# Side-chain replacements in a minibinder against a fungal glutaredoxin domain-containing protein

The target was a glutaredoxin domain-containing protein from Fungi incertae sedis.

Target sequence: MSRAALDKINQLIASNAVMVFSKSYCPYCRRAKGALDDLKVAYNALELDMTNDGSDLQAALKELTGQRTVPNIFIHQKHIGGCDDLLAGITNQSVQQLLTSKST

Starting binder sequence: NKMKERMLKTLEKAREKYKLGMIKVMDRLEREKKEKGEVEKYDRILKRIDFDADKAYERLMKLKNKIEKGEATQEELKNFIEYLKIELKKAQAN

Modelled complex:
């Protein structure tokens, strides 16, 4: 595990209310992004298949969360999980509650 | 440098074609999975395609770095573009 990769992951998670680690060709990633779009939620996405350090970042995500797969989603620094986890969280309103807990 | 810029543009065009083709393949496979079931079969195919695509993008990024350093040849670029075409055809055959 690269320390630089872990630092970058943590910086992205901390600086973005909704952070999606993604691959540009992945249908589950597109589905997760679509669900966020439907909620009118702003998010940032990093396409691991389009960065020089994508493999290192994916390994760091596995070390940090236990999840290697994409999408790998964080909301207000809480690890949500993948596409199915996001959709379940939207259905049971936990995602919406997380999002509104930071608004004033 | 003009030669470096041309090689990077050519590589980017090849990457975009590969990306768009892969999106179509994976969307088709997901639709077939929903229609036919056979979840374990399609998940295995999708995972293999994902692993193969990861390797292709790692090679792409290595070649991009070589081009940026002025160390890549036109032959290397040509061979890599052909490799991407072959990888897309392999994915399409599923």
């Amino acid at each position: 595990m690269s320390r630089a990769a872990l630092d970058k992951i943590n910086q992205l998670i901390a600086s973005n209310a909704v952070m999606v680690f993604s691959k540009s060709y992945c249908p589950y990633c597109r589905r997760a992004k679509g669900a966020l779009d439907d909620l009118k939620v702003a998010y940032n996405a990093l396409e691991l298949d389009m960065t020089n350090d994508g493999s290192d970042l994916q390994a760091a995500l596995k070390e940090l969360t236990g999840q290697r797969t994409v999408p790998n989603i964080f909301i207000h620094q809480k690890h949500i999980g993948g596409c199915d986890d996001l959709l379940a969280g939207i259905t049971n309103q936990s995602v919406q509650q997380l999002l509104t807990s930071k608004s004033t | 440098n003009k030669m470096k810029e041309r090689m990077l543009k050519t590589l980017e065009k090849a990457r975009e074609k590969y990306k768009l083709g892969m999106i179509k393949v994976m969307d088709r496979l997901e639709r077939e999975k929903k229609e036919k079931g056979e979840v374990e079969k399609y998940d295995r195919i999708l995972k293999r395609i994902d692993f193969d695509a990861d390797k292709a993008y790692e090679r792409l990024m290595k070649l991009k770095n070589k081009i940026e350093k002025g160390e890549a040849t036109q032959e290397e670029l040509k061979n890599f573009i052909e490799y991407l075409k072959i990888e897309l055809k392999k994915a399409q055959a599923n």

All structures and binding outcomes described here were predicted by computation, and none was measured.

## Glu30 to Tyr and Lys34 to Glu

With Glu30 to Tyr and Lys34 to Glu in the binder's first helix, predicted recognition of the target was far better. The starting design had no reliable bound arrangement, whereas this mutant set Tyr30 against target Pro27 and Tyr28, rings that suit an aromatic neighbour. Glu34 made no lasting contact, but neither replacement could be credited alone. The mutant became the template for further replacements.

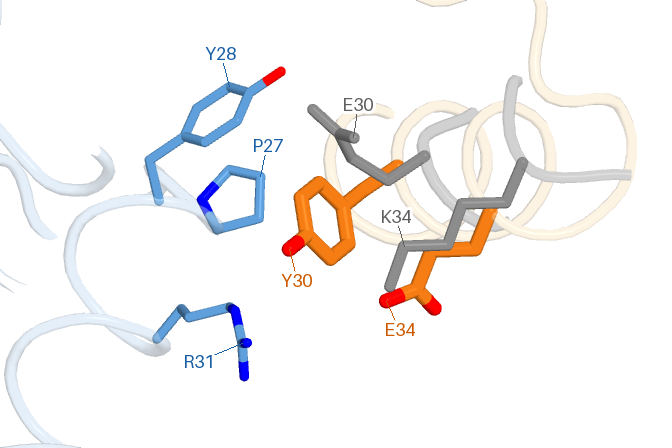
Glu30 to Tyr and Lys34 to Glu, with old side chains in gray, new ones in orange, and target Pro27, Tyr28 and Arg31 in blue. Dashes in these pictures mark polar contacts in a single prediction; the text follows the consensus of the predictions, so the two can differ.

## Met22 to Phe

The predicted consequence of Met22 to Phe for complex formation was a large loss. Methionine had rested on target Tyr25 from the first helix, and the mutant could no longer be placed with confidence. A rigid ring may have fitted poorly where a flexible chain had served. The template was retained.

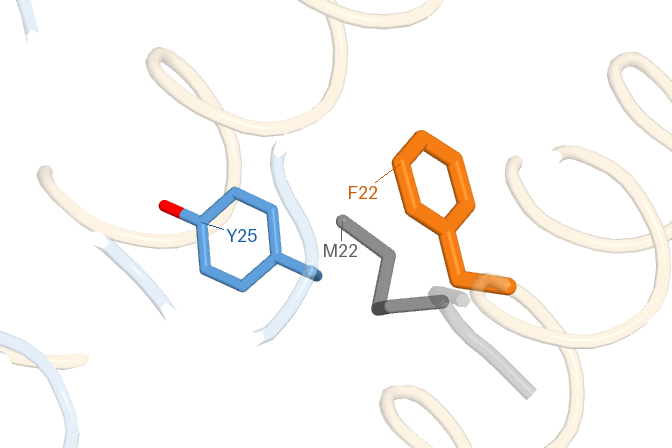
Met22 to Phe beside target Tyr25.

## Arg15 to Glu, Glu58 to Arg and Lys64 to Ala

Compared with the template, the binder carrying Arg15 to Glu, Glu58 to Arg and Lys64 to Ala showed a large loss of predicted affinity. Arg15 had lain against target Met50, while in the second helix Glu58 had hydrogen-bonded to target Ser55 and Lys64 had grazed target Asn52. No dependable complex remained, and the mutant was dropped. Either charge reversal could have contributed, though neither was isolated.

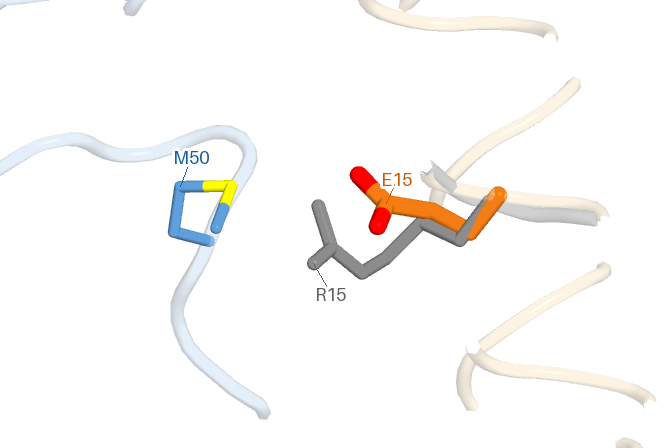
Arg15 to Glu near target Met50, with the mutant overlaid on the template's pose.

## Lys47 to Asp

Lys47 to Asp, in the second helix, amounted to a severe downgrade in modelled binding and was not kept. Neither side chain touched the target consistently. The nearby binder Asp43 lost its hydrogen bond to target Tyr28, which suggested an indirect effect but hardly explained its size.

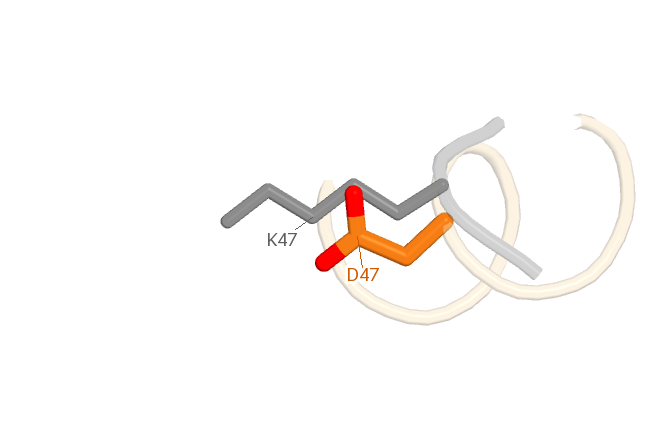
Lys47 to Asp, with no target residue near enough to be drawn.

## Met61 to Val

In the Met61 to Val mutant, predicted recognition of the target was better. Both residues leaned on target Asn52 from the second helix, so the contacts did not account for the gain, although a shorter side chain may cost less to immobilize. Val61 entered the template.

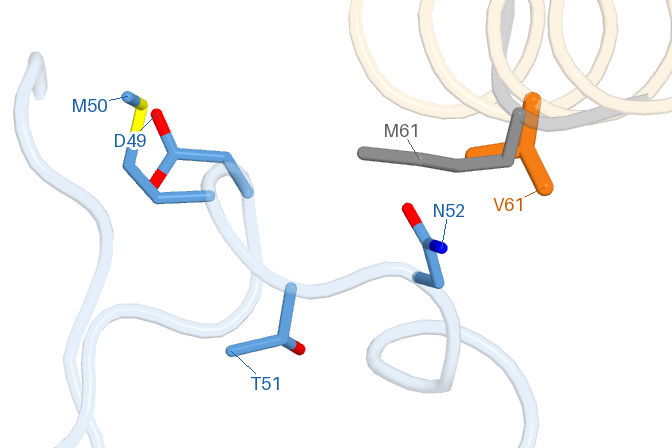
Met61 to Val beside target Asp49, Met50, Thr51 and Asn52.

## Leu46 to Met, Lys47 to Asp and Phe51 to Arg

Together, Leu46 to Met, Lys47 to Asp and Phe51 to Arg brought a computed gain in complex formation. Met46 lay against target Tyr28 as leucine had. The other two second-helix positions, previously without stable contacts, now met target Arg68: Asp47 formed a salt bridge, and Arg51 lay alongside it despite their like charges. Binder Asp50 also gained a salt bridge to that arginine.

Asp47 had been unfavorable alone, so its value probably depended on its surroundings allowing the charges to pair. All three replacements were carried forward.

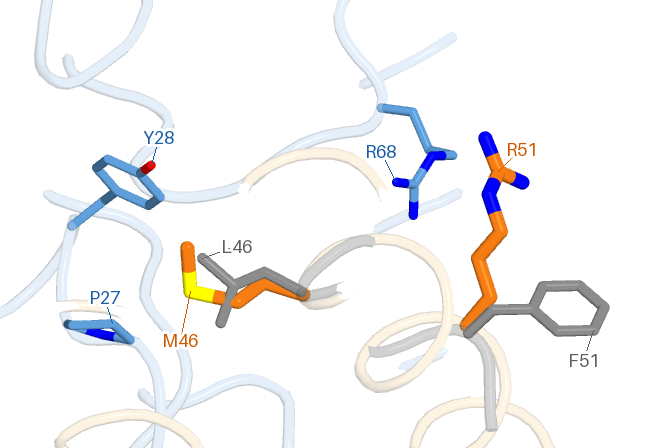
Leu46 to Met and Phe51 to Arg with target Pro27, Tyr28 and Arg68.

## Arg15 to Thr and Glu16 to Asp

Relative to the new template, the binder with Arg15 to Thr and Glu16 to Asp had far lower predicted affinity and was set aside. The shorter first-helix residues no longer reached target Met50, which Arg15 had pressed against and Glu16 had brushed. Binder Lys19 also lost its packing against target Ser24 and Met50, as did binder Glu58 against target Ser55. New hydrogen bonds from binder Lys19 and Tyr57 to the target backbone at Asp49, Thr51 and Asn52 apparently did not compensate.

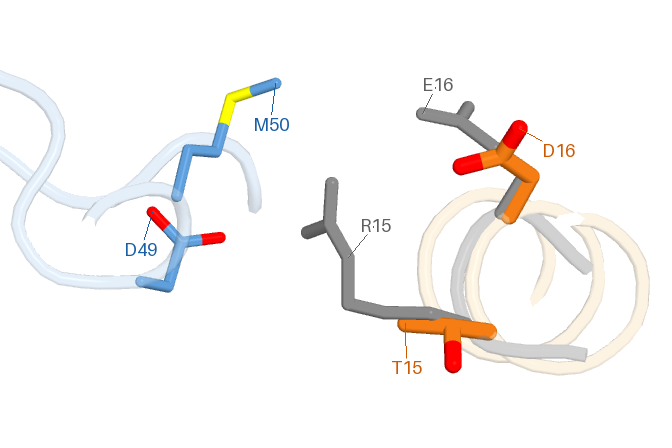
Arg15 to Thr and Glu16 to Asp near target Asp49 and Met50.

## Arg51 to Lys and Tyr57 to Phe

Arg51 to Lys with Tyr57 to Phe, both in the second helix, was roughly neutral for predicted binding. Lysine kept a positive side chain against target Arg68, while phenylalanine preserved the contact with target Asp49 and added one with target Tyr25. Neither the guanidinium nor the hydroxyl seemed essential, and the template stood.

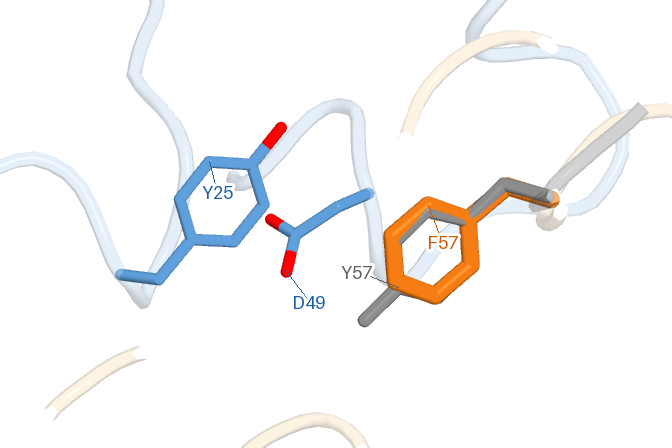
Tyr57 to Phe with target Tyr25 and Asp49.

## Lys19 to Leu, Ile23 to Phe and Met26 to Ala

In the mutant combining Lys19 to Leu, Ile23 to Phe and Met26 to Ala, computed recognition was far poorer. Lys19 had contacted target Ser24 and Met50, Ile23 target Tyr25, and Met26 target Tyr25 and Pro27. No convincing binding mode survived, perhaps because adding bulk at one turn of the first helix and removing it at the next spoiled the fit around target Tyr25. None of the replacements was kept.

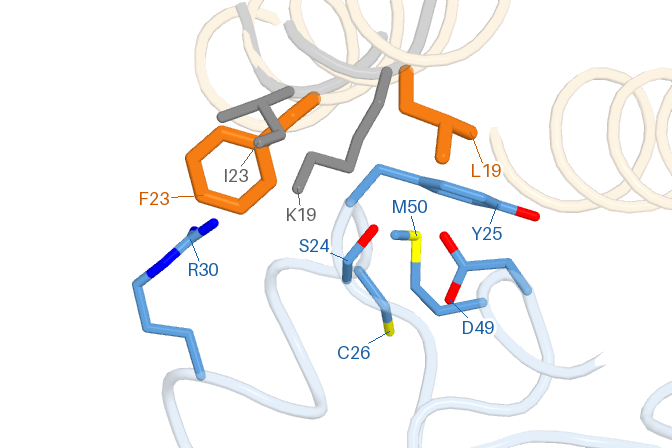
Ile23 to Phe and Lys19 to Leu, superimposed on the template's pose, near target Ser24, Tyr25, Arg30 and Met50.

## Lys19 to Arg and Tyr57 to His

The expected effect of Lys19 to Arg and Tyr57 to His on complex formation was a gain. Arg19 stayed against target Met50 and hydrogen-bonded to target Ser24, which lysine had only packed against. His57 kept the contact with target Asp49 and added hydrogen bonds to the target backbone at Asp49 and Thr51. These polar links to the target's loops plausibly outweighed the lost contact between binder Arg15 and target Met50. Both replacements joined the template.

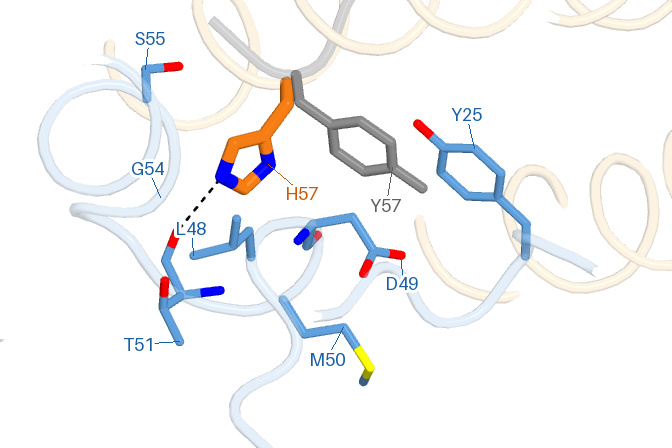
Tyr57 to His among target residues including Tyr25, Asp49 and Thr51.

## Arg19 to Trp, Met26 to Arg and Glu58 to Asp

Against this template, the binder bearing Arg19 to Trp, Met26 to Arg and Glu58 to Asp showed a steep fall in predicted affinity. It had no well-defined placement and was discarded. Arg19 and Glu58 had hydrogen-bonded to target Ser24 and Ser55, respectively, and Met26 had covered target Tyr25 and Pro27. A charge beside those rings may have been costly, but so may the bulky tryptophan or the shortened acid.

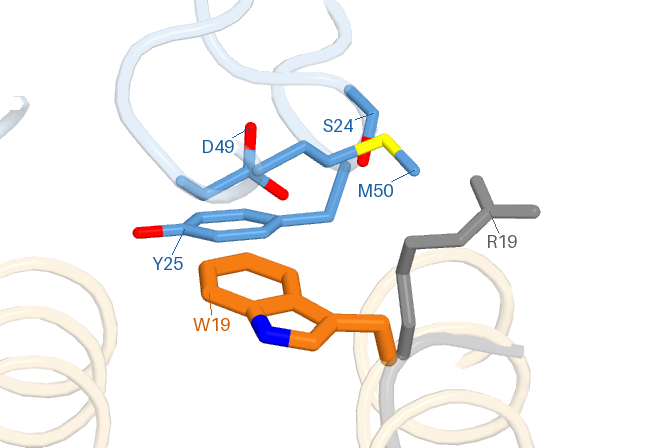
Arg19 to Trp, laid onto the template's pose, with target Ser24, Tyr25, Asp49 and Met50.

## Tyr30 to Ala and Thr73 to Ser

Tyr30 to Ala with Thr73 to Ser proved about neutral for modelled binding. Alanine still touched target Pro27 but not Tyr28, and binder position 73, in a loop, had no regular partner in either form. Binder Met26 lost contact with target Tyr25, and binder Asp43 its hydrogen bond to target Tyr28. A new salt bridge between binder Glu34 and target Arg31 may have offset these losses. Tyr30 thus appeared dispensable here, although the template retained it.

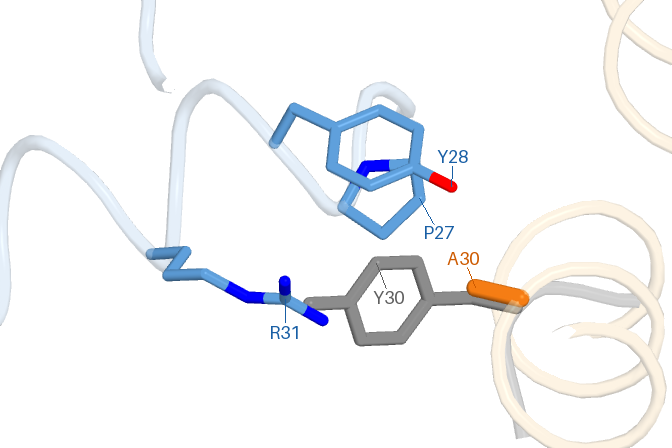
Tyr30 to Ala beside target Pro27, Tyr28 and Arg31.

## Met22 to Phe and Asp47 to Lys

With Met22 to Phe and Asp47 to Lys, predicted recognition of the target was poorer. Phe22 lay on target Tyr25 as methionine had, but the salt bridges from binder positions 47 and 50 to target Arg68 disappeared, along with the like-charge approach of binder Arg51. The lost bridges were a plausible cause, though Phe22 had already been unfavorable alone. The template was unchanged.

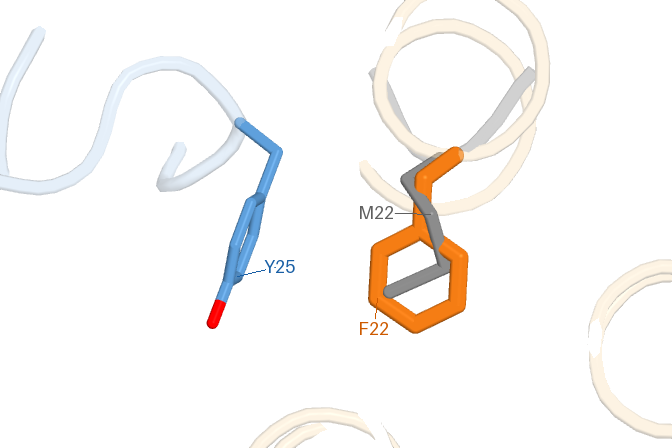
Met22 to Phe next to target Tyr25.

## Glu58 to Leu, Val61 to Trp and Lys64 to Gln

Glu58 to Leu, Val61 to Trp and Lys64 to Gln made little difference to computed complex formation and were not adopted. Trp61 spread beyond target Asn52 to Met50 and Thr51, hydrogen-bonding to the Thr51 backbone as binder His57 ceased to. Leu58 touched target Ser55 without the former hydrogen bond, and Gln64 lost hold of target Asn52. Broader packing may have balanced the lost polar contacts.

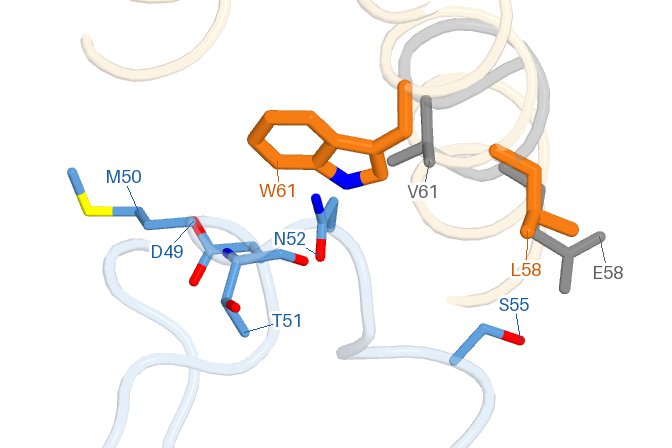
Val61 to Trp and Glu58 to Leu with target Met50, Thr51, Asn52 and Ser55.

## Met26 to Leu and Met46 to Leu

In comparison with the template, the binder carrying Met26 to Leu and Met46 to Leu lost predicted affinity. Leu26 still met target Tyr25 and Pro27, Leu46 still met target Tyr28, and binder Glu34 gained a salt bridge to target Arg31, so the contacts left the loss unexplained. Unbranched methionine may have followed the rings more closely at one or both sites. Both methionines stayed.

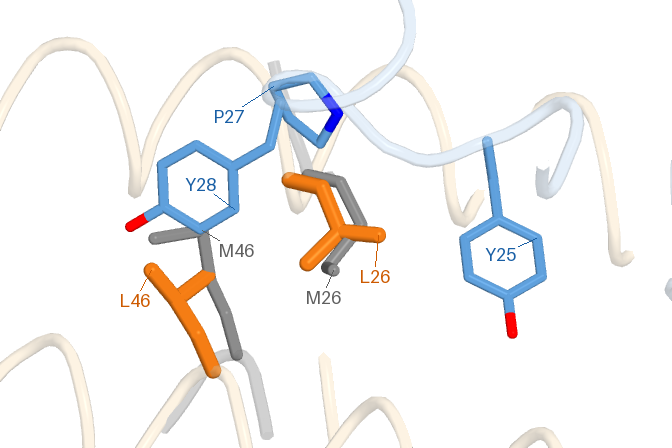
Met26 to Leu and Met46 to Leu with target Tyr25, Pro27 and Tyr28.

## Ile23 to Lys

Ile23 to Lys was an essentially neutral replacement for predicted binding and was not retained. Lysine maintained the contact with target Tyr25, presumably through its aliphatic stem. Its charge came close to target Arg30, and binder Arg19 lost its hydrogen bond to target Ser24, without evident net cost.

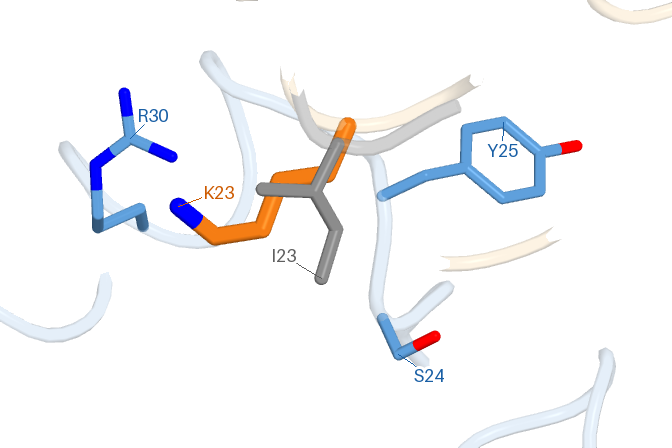
Ile23 to Lys near target Ser24, Tyr25 and Arg30.

## Lys64 to Leu

In the Lys64 to Leu mutant, modelled recognition was about the same. The hydrogen bond to target Asn52 gave way to a glancing contact, suggesting that this bond contributed little. The template kept lysine.

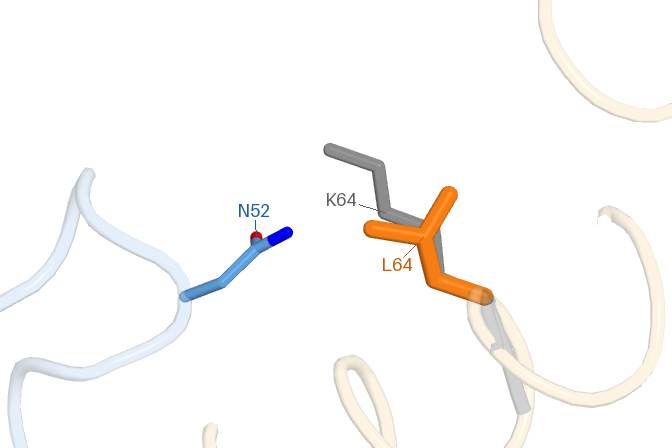
Lys64 to Leu beside target Asn52.

## Met7 to Leu

Met7 to Leu had no appreciable consequence for predicted complex formation. Neither residue, early in the first helix, engaged the target persistently, which probably explained the tolerance. The replacement was not taken up.

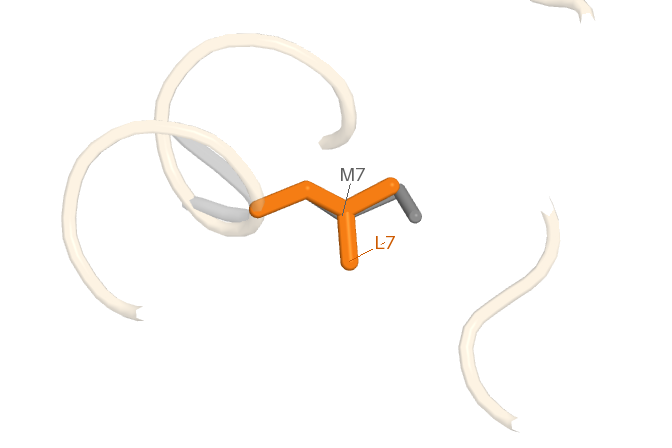
Met7 to Leu, with no target residue close enough to appear.

## What the predictions favored for this target

The best design overall was the template completed by Lys19 to Arg and Tyr57 to His, which also carried Tyr30, Glu34, Met46, Asp47, Arg51 and Val61. Its predicted binding was far better than that of the starting design, and its interface was modelled with confidence.

Final binder sequence: NKMKERMLKTLEKAREKYRLGMIKVMDRLYREKEEKGEVEKYDRIMDRIDRDADKAHERLVKLKNKIEKGEATQEELKNFIEYLKIELKKAQAN

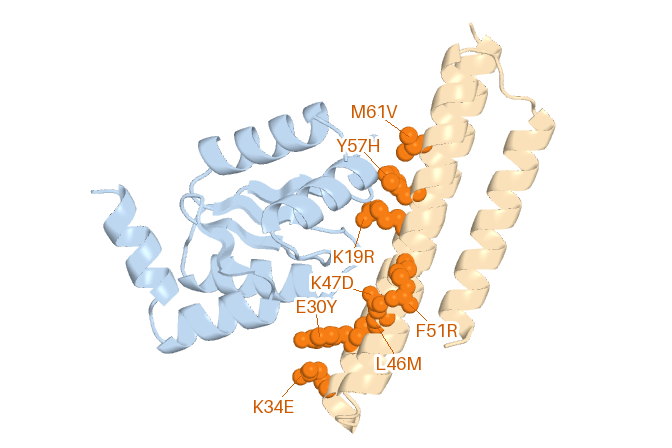
The whole final complex, with the target in pale blue, the binder in pale orange and side chains differing from the start as orange spheres.

The predictions favored nonpolar cover for target Tyr25, Pro27 and Tyr28, supplied by binder Met22, Ile23, Met26, Tyr30, Met46 and Ala53. Flexible methionine was preferred to phenylalanine at position 22, and to leucine at 26 and 46 taken together.

Around this patch, the favored design answered the target's basic residues with acids: binder Asp47 and Asp50 paired with target Arg68, Asp50 and Asp54 with target Lys23, and Asp27 with target Arg30. Of these, only position 47 was varied, and aspartate was favored there only in company with Met46 and Arg51. The target's loops were best met by hydrogen-bonding Arg19 and His57, introduced as a pair, and by valine rather than methionine at binder position 61.

Binder positions 7, 23, 30, 64 and 73 tolerated at least one alternative. Besides Phe22, the predictions argued against shortening residues 15 and 16 together, and against the combinations that reversed the charges at 15 and 58 or put alanine or arginine at 26.